Engineer: An arginine caught between two binder glutamates marks this site on a bacterial R3H domain-containing protein.

The target's sequence is: MADTQRLIDTATAALKSILDPLGFAWSCTTAPYDDSIVLMLESPDARYLIGDEGDRLDDLQYLVNRIVQAEWESAPRVRIDCDHYRERAEAKLLRRARSRAERVLKTGVPLKMEELNAYQRRLVHNALAAIPGIRTESEQTESRFKRITISRCE

The starting minibinder, 73 residues long, is: RRRDRLAEGAPMSDELRSELLALLRAILAELLANGAPPEKIDFARALIERVLAAPSAGPGSTVPFSDDPFGDF

Folding the sequences together gives this model.
């Protein structure tokens, strides 16, 4: 059905249409990621592609997927990472989340995470769901950045 | 027929254009704040201008008269 090479070619063309006119030097490699692929960018201009806490990278990923879907409606979503930024950031986040969950299990005292975006909150919820006795709950605000409370069930 | 082929390069939607502009403006702001080379700043500005001038499925396709988005040629 969907061809992995077609997905790579289409997503790479979308990246090129944004990055080349900006004068950014870049290259990418691909690897499997979940049911799709990750395009791993490398660039001397990585700081501008990643942005503060990855927000530029999030915007770039969203736009690439929108451009790909405009050409190929049923295309799987692709992940865009740069200089392994997402891999390192997510590993750090999950280590902090697991550390807090361990403390909550020992003390019974709920703990909060720092403010996180929606994707980061999903990662934490999914990672901590595998830990028996732990409950997580996002704060109810209108902000894009919300805290998760980690508590012991009961 | 040929009209169908022409649609393969369809203009971007208003939403996609807005999101692309938001990204480009954020990149431009970071380039300025970090004292980036003038040519990178110029490239970012030029791209923003090109996106603003590009045809749009939304505002650019606002019906010039009325009720027939296709038939008025």
């Amino acid at each position: 059905m969907a061809d992995t090479q077609r997905l790579i070619d289409t997503a790479t063309a979308a990246l090129k249409s944004i990055l080349d006119p900006l004068g950014f030097a870049w290259s990418c490699t691909t690897a499997p990621y979940d049911d799709s692929i990750v395009l791993m960018l490398e660039s001397p201009d990585a700081r501008y592609l990643i942005g503060d806490e990855g927000d530029r990278l999030d915007d770039l990923q969203y736009l690439v997927n929108r451009i790909v879907q405009a050409e190929w409606e049923s295309a799987p979503r692709v992940r865009i990472d740069c200089d392994h930024y997402r891999e390192r950031a997510e590993a750090k986040l999950l280590r902090r989340a697991r550390s807090r969950a361990e403390r909550v299990l020992k003390t019974g005292v709920p703990l909060k995470m720092e403010e996180l975006n929606a994707y980061q909150r999903r990662l934490v919820h999914n990672a901590l769901a595998a830990i028996p006795g732990i409950r997580t709950e996002s704060e109810q605000t209108e902000s894009r950045f919300k805290r998760i409370t980690i508590s012991r069930c009961e | 027929r040929r009209r169908d082929r022409l649609a393969e390069g369809a203009p971007m939607s208003d939403e996609l254009r807005s999101e692309l502009l938001a990204l480009l403006r954020a990149i431009l702001a970071e380039l300025l704040a970090n004292g980036a080379p003038p040519e990178k700043i110029d490239f970012a500005r030029a791209l923003i201008e090109r996106v603003l001038a590009a045809p749009s499925a939304g505002p650019g396709s606002t019906v010039p008269f009325s009720d027939d988005p296709f038939g008025d040629f």

How is each change judged?

Analyst: Against the parent, the best design so far. All the structures and binding effects here are computed, and none is measured.

Engineer: The first step pairs N34I with F43V. Binder N34, in helix 1, hydrogen-bonds to target R47, while F43, in helix 2, rests on target L22 and G23. Is predicted binding more or less avid?

Analyst: Far less avid, and the binder has no reliable placement. Losing a hydrogen bond and shrinking a hydrophobic side chain could both contribute.

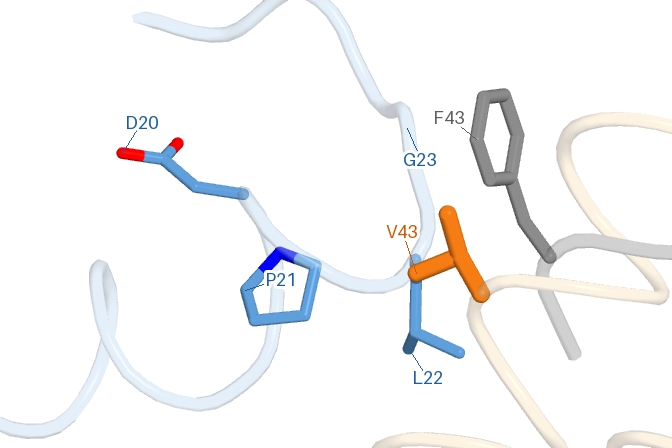
F43V near target D20, P21, L22 and G23, with the old side chain gray, the new one orange and target residues blue. In every panel, a dashed line is a polar contact in that particular model; the text goes by what most predictions agree on, which may be fewer bonds.

Engineer: In helix 1, L23 lies against target D59, L60 and L63; in helix 2, A44 grazes target L22. Would L23I with A44V be a step backward?

Analyst: Yes, predicted binding worsens sharply, leaving no dependable complex. Both new side chains branch near the backbone, which may suit these helices poorly.

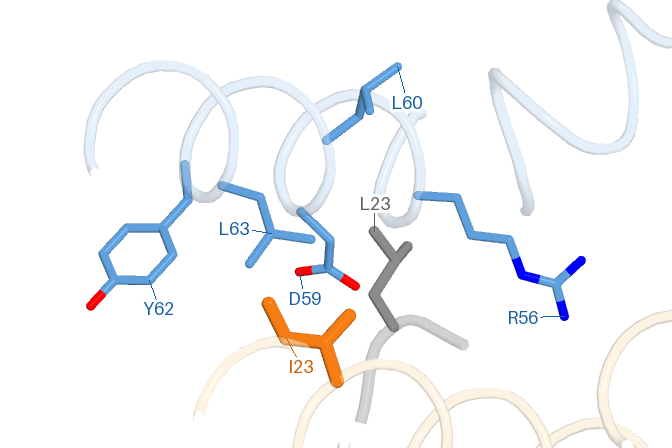
L23I beside target R56, D59, L60, Y62 and L63.

Engineer: Binder loop residue S13 just reaches target R66, and L31 in helix 1 leans on target Y48. Say whether S13F with L31R raises binding.

Analyst: It doesn't; it lowers predicted binding greatly. The new contacts are uncertain, but a charge at a hydrophobic contact or extra bulk in the loop might be responsible.

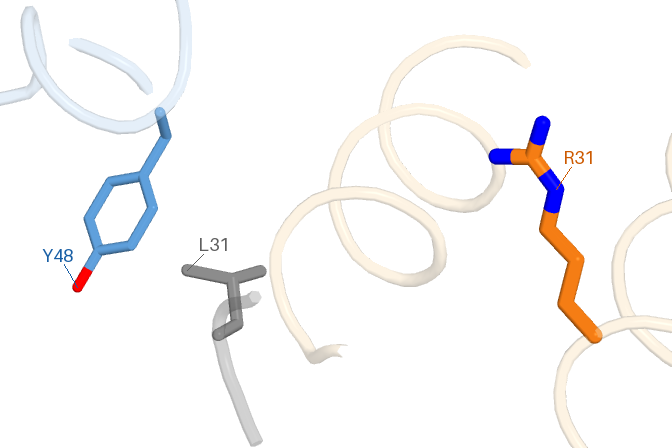
L31R beside target Y48, with the variant laid onto the parent's pose.

Engineer: Binder L16 contacts target L63 and R66, and I27 brushes target L22, F24, Y48 and R56. Does L16Q with I27M bind more or less avidly?

Analyst: Much less avidly, by prediction, with no clear docking position. A polar glutamine and a flexible methionine may weaken the hydrophobic face of helix 1.

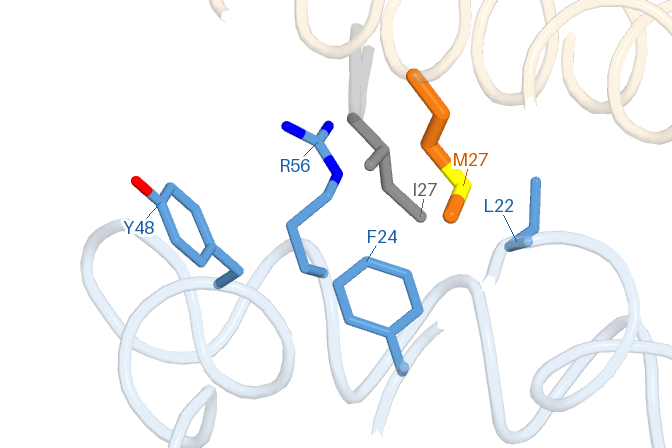
I27M among target L22, F24, Y48 and R56.

Engineer: R5, in the binder's opening loop, has no lasting contact with the target. Would R5Y be a setback?

Analyst: No, a large predicted advance, so this becomes the parent. Y5 lies across target A13, A14, S17, I67 and E71, with a backbone hydrogen bond to S17. Binder L6 also settles on target S17 and I18, although binder L16 leaves target L63 and binder K40 loses its hydrogen bond to target G23. The ring seems to anchor a loose loop on a partly hydrophobic helical surface.

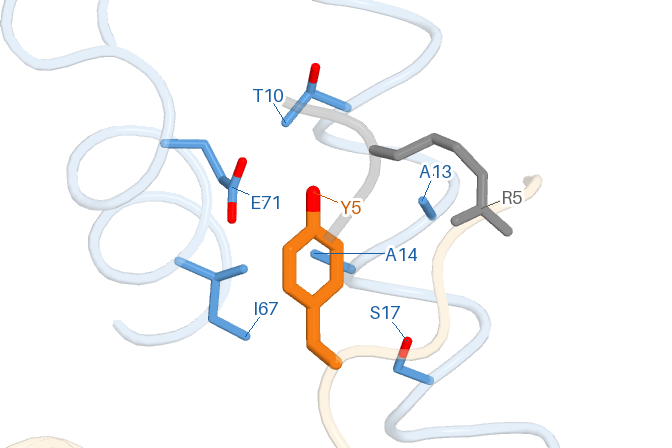
R5Y near target A13, A14, S17, I67 and E71, with the old binder laid onto the new pose.

Engineer: Binder R1 has no regular partner, and L24 in helix 1 sits on target L22. Say whether R1I with L24W improves binding.

Analyst: It doesn't; predicted binding falls steeply. I1 skims target E71, and W24 meets target P21 and L22 and hydrogen-bonds to the backbone of target I18. But binder Y5 and L6 lose their packing against target E71 and I18, respectively. The bulky tryptophan may disturb the anchored loop.

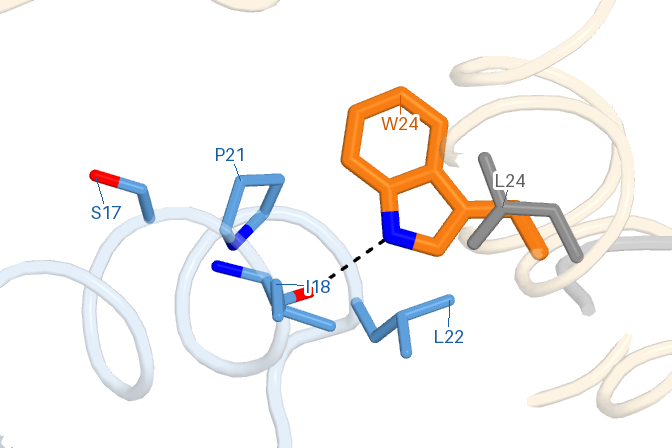
L24W beside target S17, I18, P21 and L22.

Engineer: F70, in the binder's tail, holds nothing on the target steadily. Is the F70T variant more or less avid?

Analyst: About equally avid in the prediction, so the parent stays. T70 finds no partner either, so there is probably little to lose or gain.

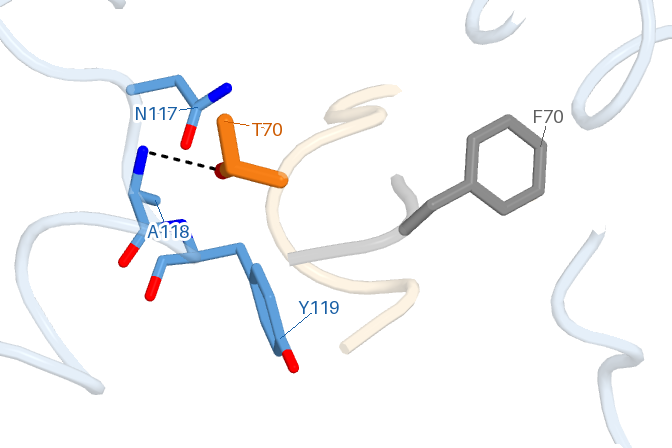
F70T near target N117, A118 and Y119, with the old binder laid onto the new pose.

Engineer: In helix 1, E15 forms a salt bridge with target R66, and E19 lies on target Y62 and L63. Would E15Q with E19Y lose ground?

Analyst: Yes, computed binding is far worse. Q15 hardly reaches R66, Y19 keeps the same neighbors, and the binder shifts, with Y5 slipping off target E71. Removing two acids near an arginine could hurt, as could accommodating the ring.

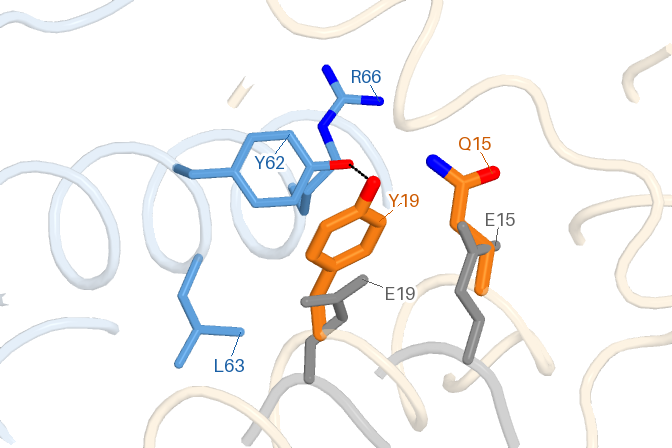
E19Y and E15Q beside target Y62, L63 and R66.

Engineer: Binder L23 now touches target L60 and L63, while G71 in the tail has no stable contact. Say whether L23F with G71Y raises binding.

Analyst: It does in the prediction, and both changes enter the parent. F23 spans target I18, R56, D59, L60 and L63, while Y71 stays unattached. Binder I27 gains target Y48, binder S61 hydrogen-bonds to target R66, and binder F70 meets target R77. Fuller filling of the hydrophobic patch by F23 is plausible, but neither change is tried alone.

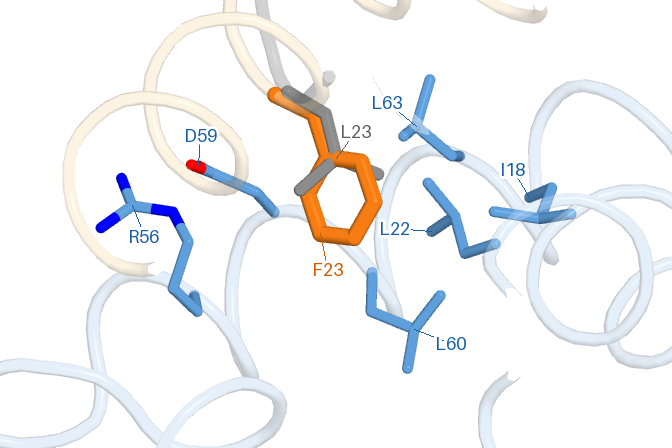
L23F among target I18, L22, R56, D59, L60 and L63.

Engineer: Binder N34 hydrogen-bonds to target R47 and rests on target Y48. Does N34D bind more or less tightly?

Analyst: About as tightly, as modelled, so it isn't kept. D34 makes a salt bridge with R47 and a hydrogen bond with Y48, but binder A26 and I27 lose some packing. An exposed ion pair may only just repay the cost of shedding water.

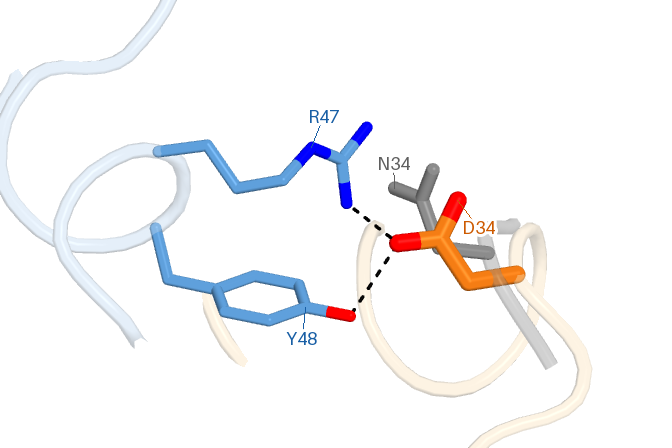
N34D beside target R47 and Y48.

Engineer: In helix 1, E30 touches target Y48 and sits near the like charge of target D52. Binder F70 now contacts target Y33, R77 and R79. Would E30N with F70Y be a step backward?

Analyst: Yes, a large one for predicted binding, and the binder sits differently. N30 has no steady partner, while Y70 hydrogen-bonds to target D34 and meets target R77 and Y119. The longer glutamate may help seat the helix, though the two effects can't be separated.

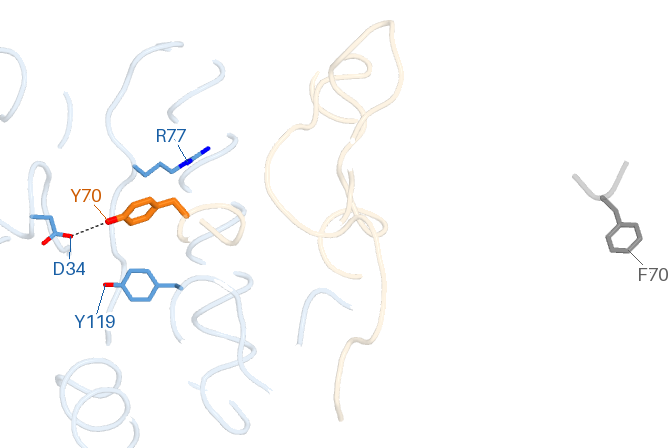
F70Y near target D34, R77 and Y119, with the old binder laid onto the new pose.

Engineer: Binder L6 covers target S17 and I18, and L47 in helix 2 covers target P21 and L22. Say whether L6F with L47F strengthens binding.

Analyst: It doesn't; predicted binding is flat, and the leucines stay. F6 adds target I67 and F47 adds target I18. Leucine apparently covers these patches well enough.

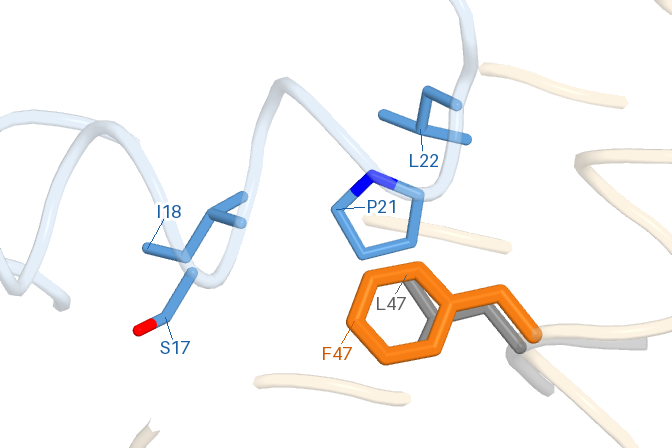
L47F beside target S17, I18, P21 and L22.

Engineer: In this parent, E15 hydrogen-bonds to target Y62. Is E15Q alone more or less avid?

Analyst: It is predicted to be about equally avid and isn't adopted. Q15 grazes target R66, while binder E19 picks up bonds to target Y62 and R66, perhaps compensating. That points toward E19Y, or the loss of both acids, in the earlier pair, though the parent differs.

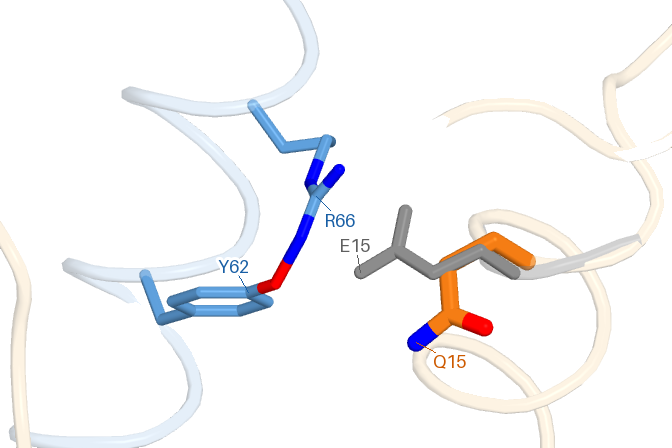
E15Q beside target Y62 and R66.

Engineer: Binder F23 occupies the patch around target I18, L60 and L63, and L47 rests on target P21 and L22. Would F23L with L47K set the binder back?

Analyst: Yes, predicted binding drops severely, with no trustworthy arrangement. Earlier parents dock with L23, so the likelier cause is lysine's charge against a nonpolar surface.

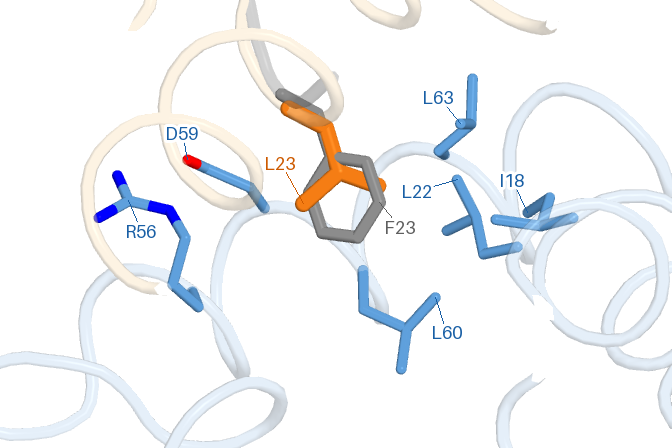
F23L among target I18, L22, R56, D59, L60 and L63.

Engineer: A26, in helix 1, touches target R56. Say whether A26D raises binding.

Analyst: It doesn't; computed binding is level, and the parent stands. Binder D26 and E30 both pair with R56, but D26 also approaches the acidic target D55, and binder N34 loses its bond to target R47. Gains and costs may cancel.

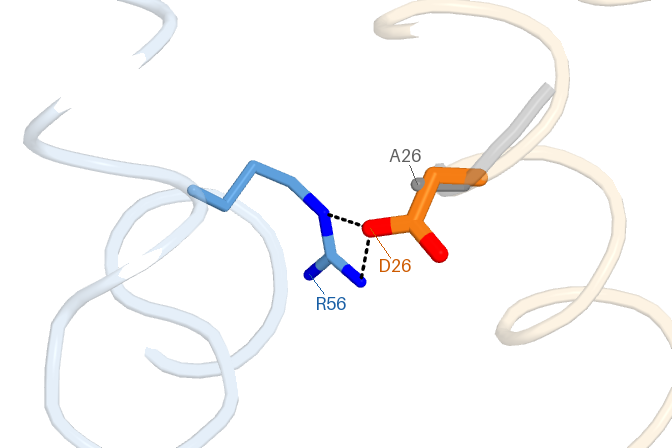
A26D beside target R56.

Engineer: In helix 1, L20 contacts target L63 and L24 contacts target L22. Does L20I with L24I bind more or less avidly?

Analyst: Far less avidly, according to the prediction. I20 keeps L63, but I24 scarcely reaches L22, and binder Y5 loses target A13, A14 and its hydrogen bond to target S17. Leucine and isoleucine are the same size, so shape or helix preference probably matters.

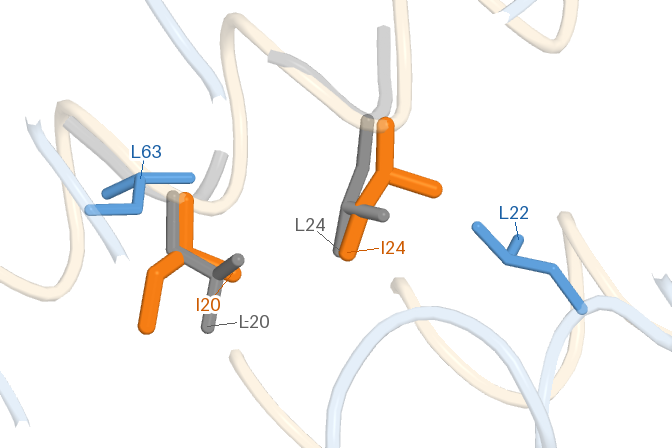
L20I and L24I beside target L22 and L63.

Engineer: Binder F70 lies against target Y33, R77 and R79. Would F70D be a step backward?

Analyst: No, predicted binding more or less stands still, and F70 remains. D70 trades the ring's packing for a backbone hydrogen bond to R77, which suggests that packing contributes little.

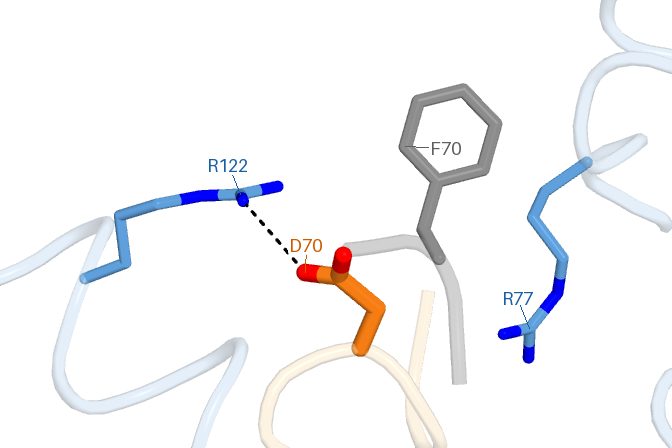
F70D near target R77 and R122, with the old binder laid onto the new pose.

Engineer: Binder L31 leans on target Y48, and S61 in the tail hydrogen-bonds to target R66. Say whether L31Y with S61E improves binding.

Analyst: It doesn't; it lowers predicted binding. Y31 still meets Y48, but E61 finds no lasting partner. Binder N34 loses its bond to target R47, and binder K40 leaves target F24. Either crowding by the ring or the missing serine bond could explain it.

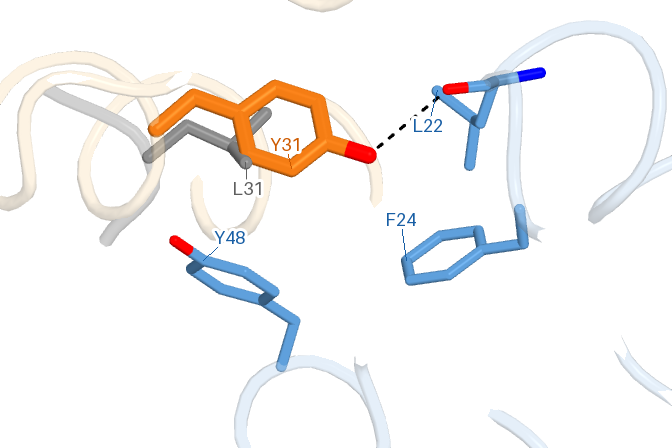
L31Y beside target L22, F24 and Y48.

Engineer: F65, in the binder's tail, rests on target Y62. Is the F65D variant more or less avid?

Analyst: Expected binding is about equal, so the parent is unchanged. D65 brushes target R144, while binder D68 takes over at Y62. The tail seems flexible enough to compensate.

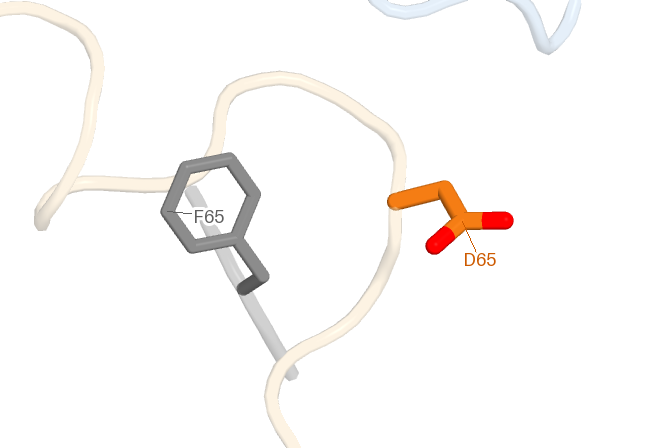
F65D, with the old binder laid onto the new pose and no target residue close enough to draw.

Engineer: Which design comes out best overall?

Analyst: The one carrying R5Y, L23F and G71Y. It is predicted to bind far better than the start, with a confidently modelled interface.

Its sequence is: RRRDYLAEGAPMSDELRSELLAFLRAILAELLANGAPPEKIDFARALIERVLAAPSAGPGSTVPFSDDPFYDF

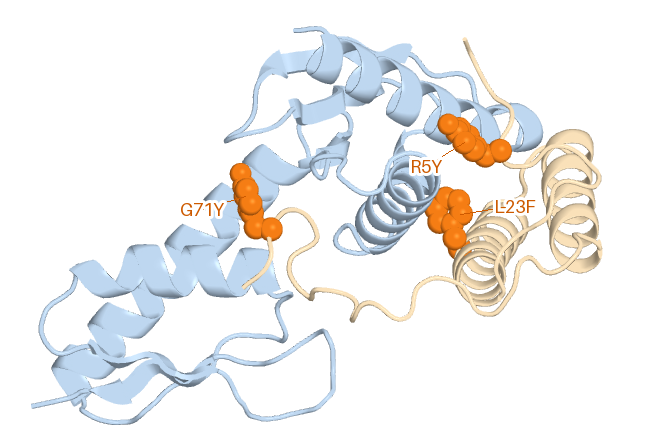
The final complex, with the target pale blue, the binder pale orange and side chains that differ from the start as orange spheres.

Engineer: What does this target want from a binder?

Analyst: The predictions favor a tyrosine at binder position 5, against target A13, A14, S17 and I67, and a closely fitted hydrophobic face on helix 1. There, phenylalanine at 23 appears to suit target I18, L60 and L63, although its gain comes together with G71Y. Binder leucines 20 and 24 meet target L63 and L22, while binder I27, E30 and L31 gather around target Y48. From helix 2, F43 and a nonpolar residue at 47, leucine or phenylalanine, cover target P21 to G23.

Added salt bridges at binder 26 and 34 bring no predicted gain, and the tail rings at 65 and 70 are individually dispensable. The warnings all come from paired changes, so they are less certain. The predictions disfavor isoleucine at binder 20, 23 or 24, tryptophan at 24, a smaller side chain at 43, polar or charged residues at 16, 31 or 47, and replacing both acids near target R66.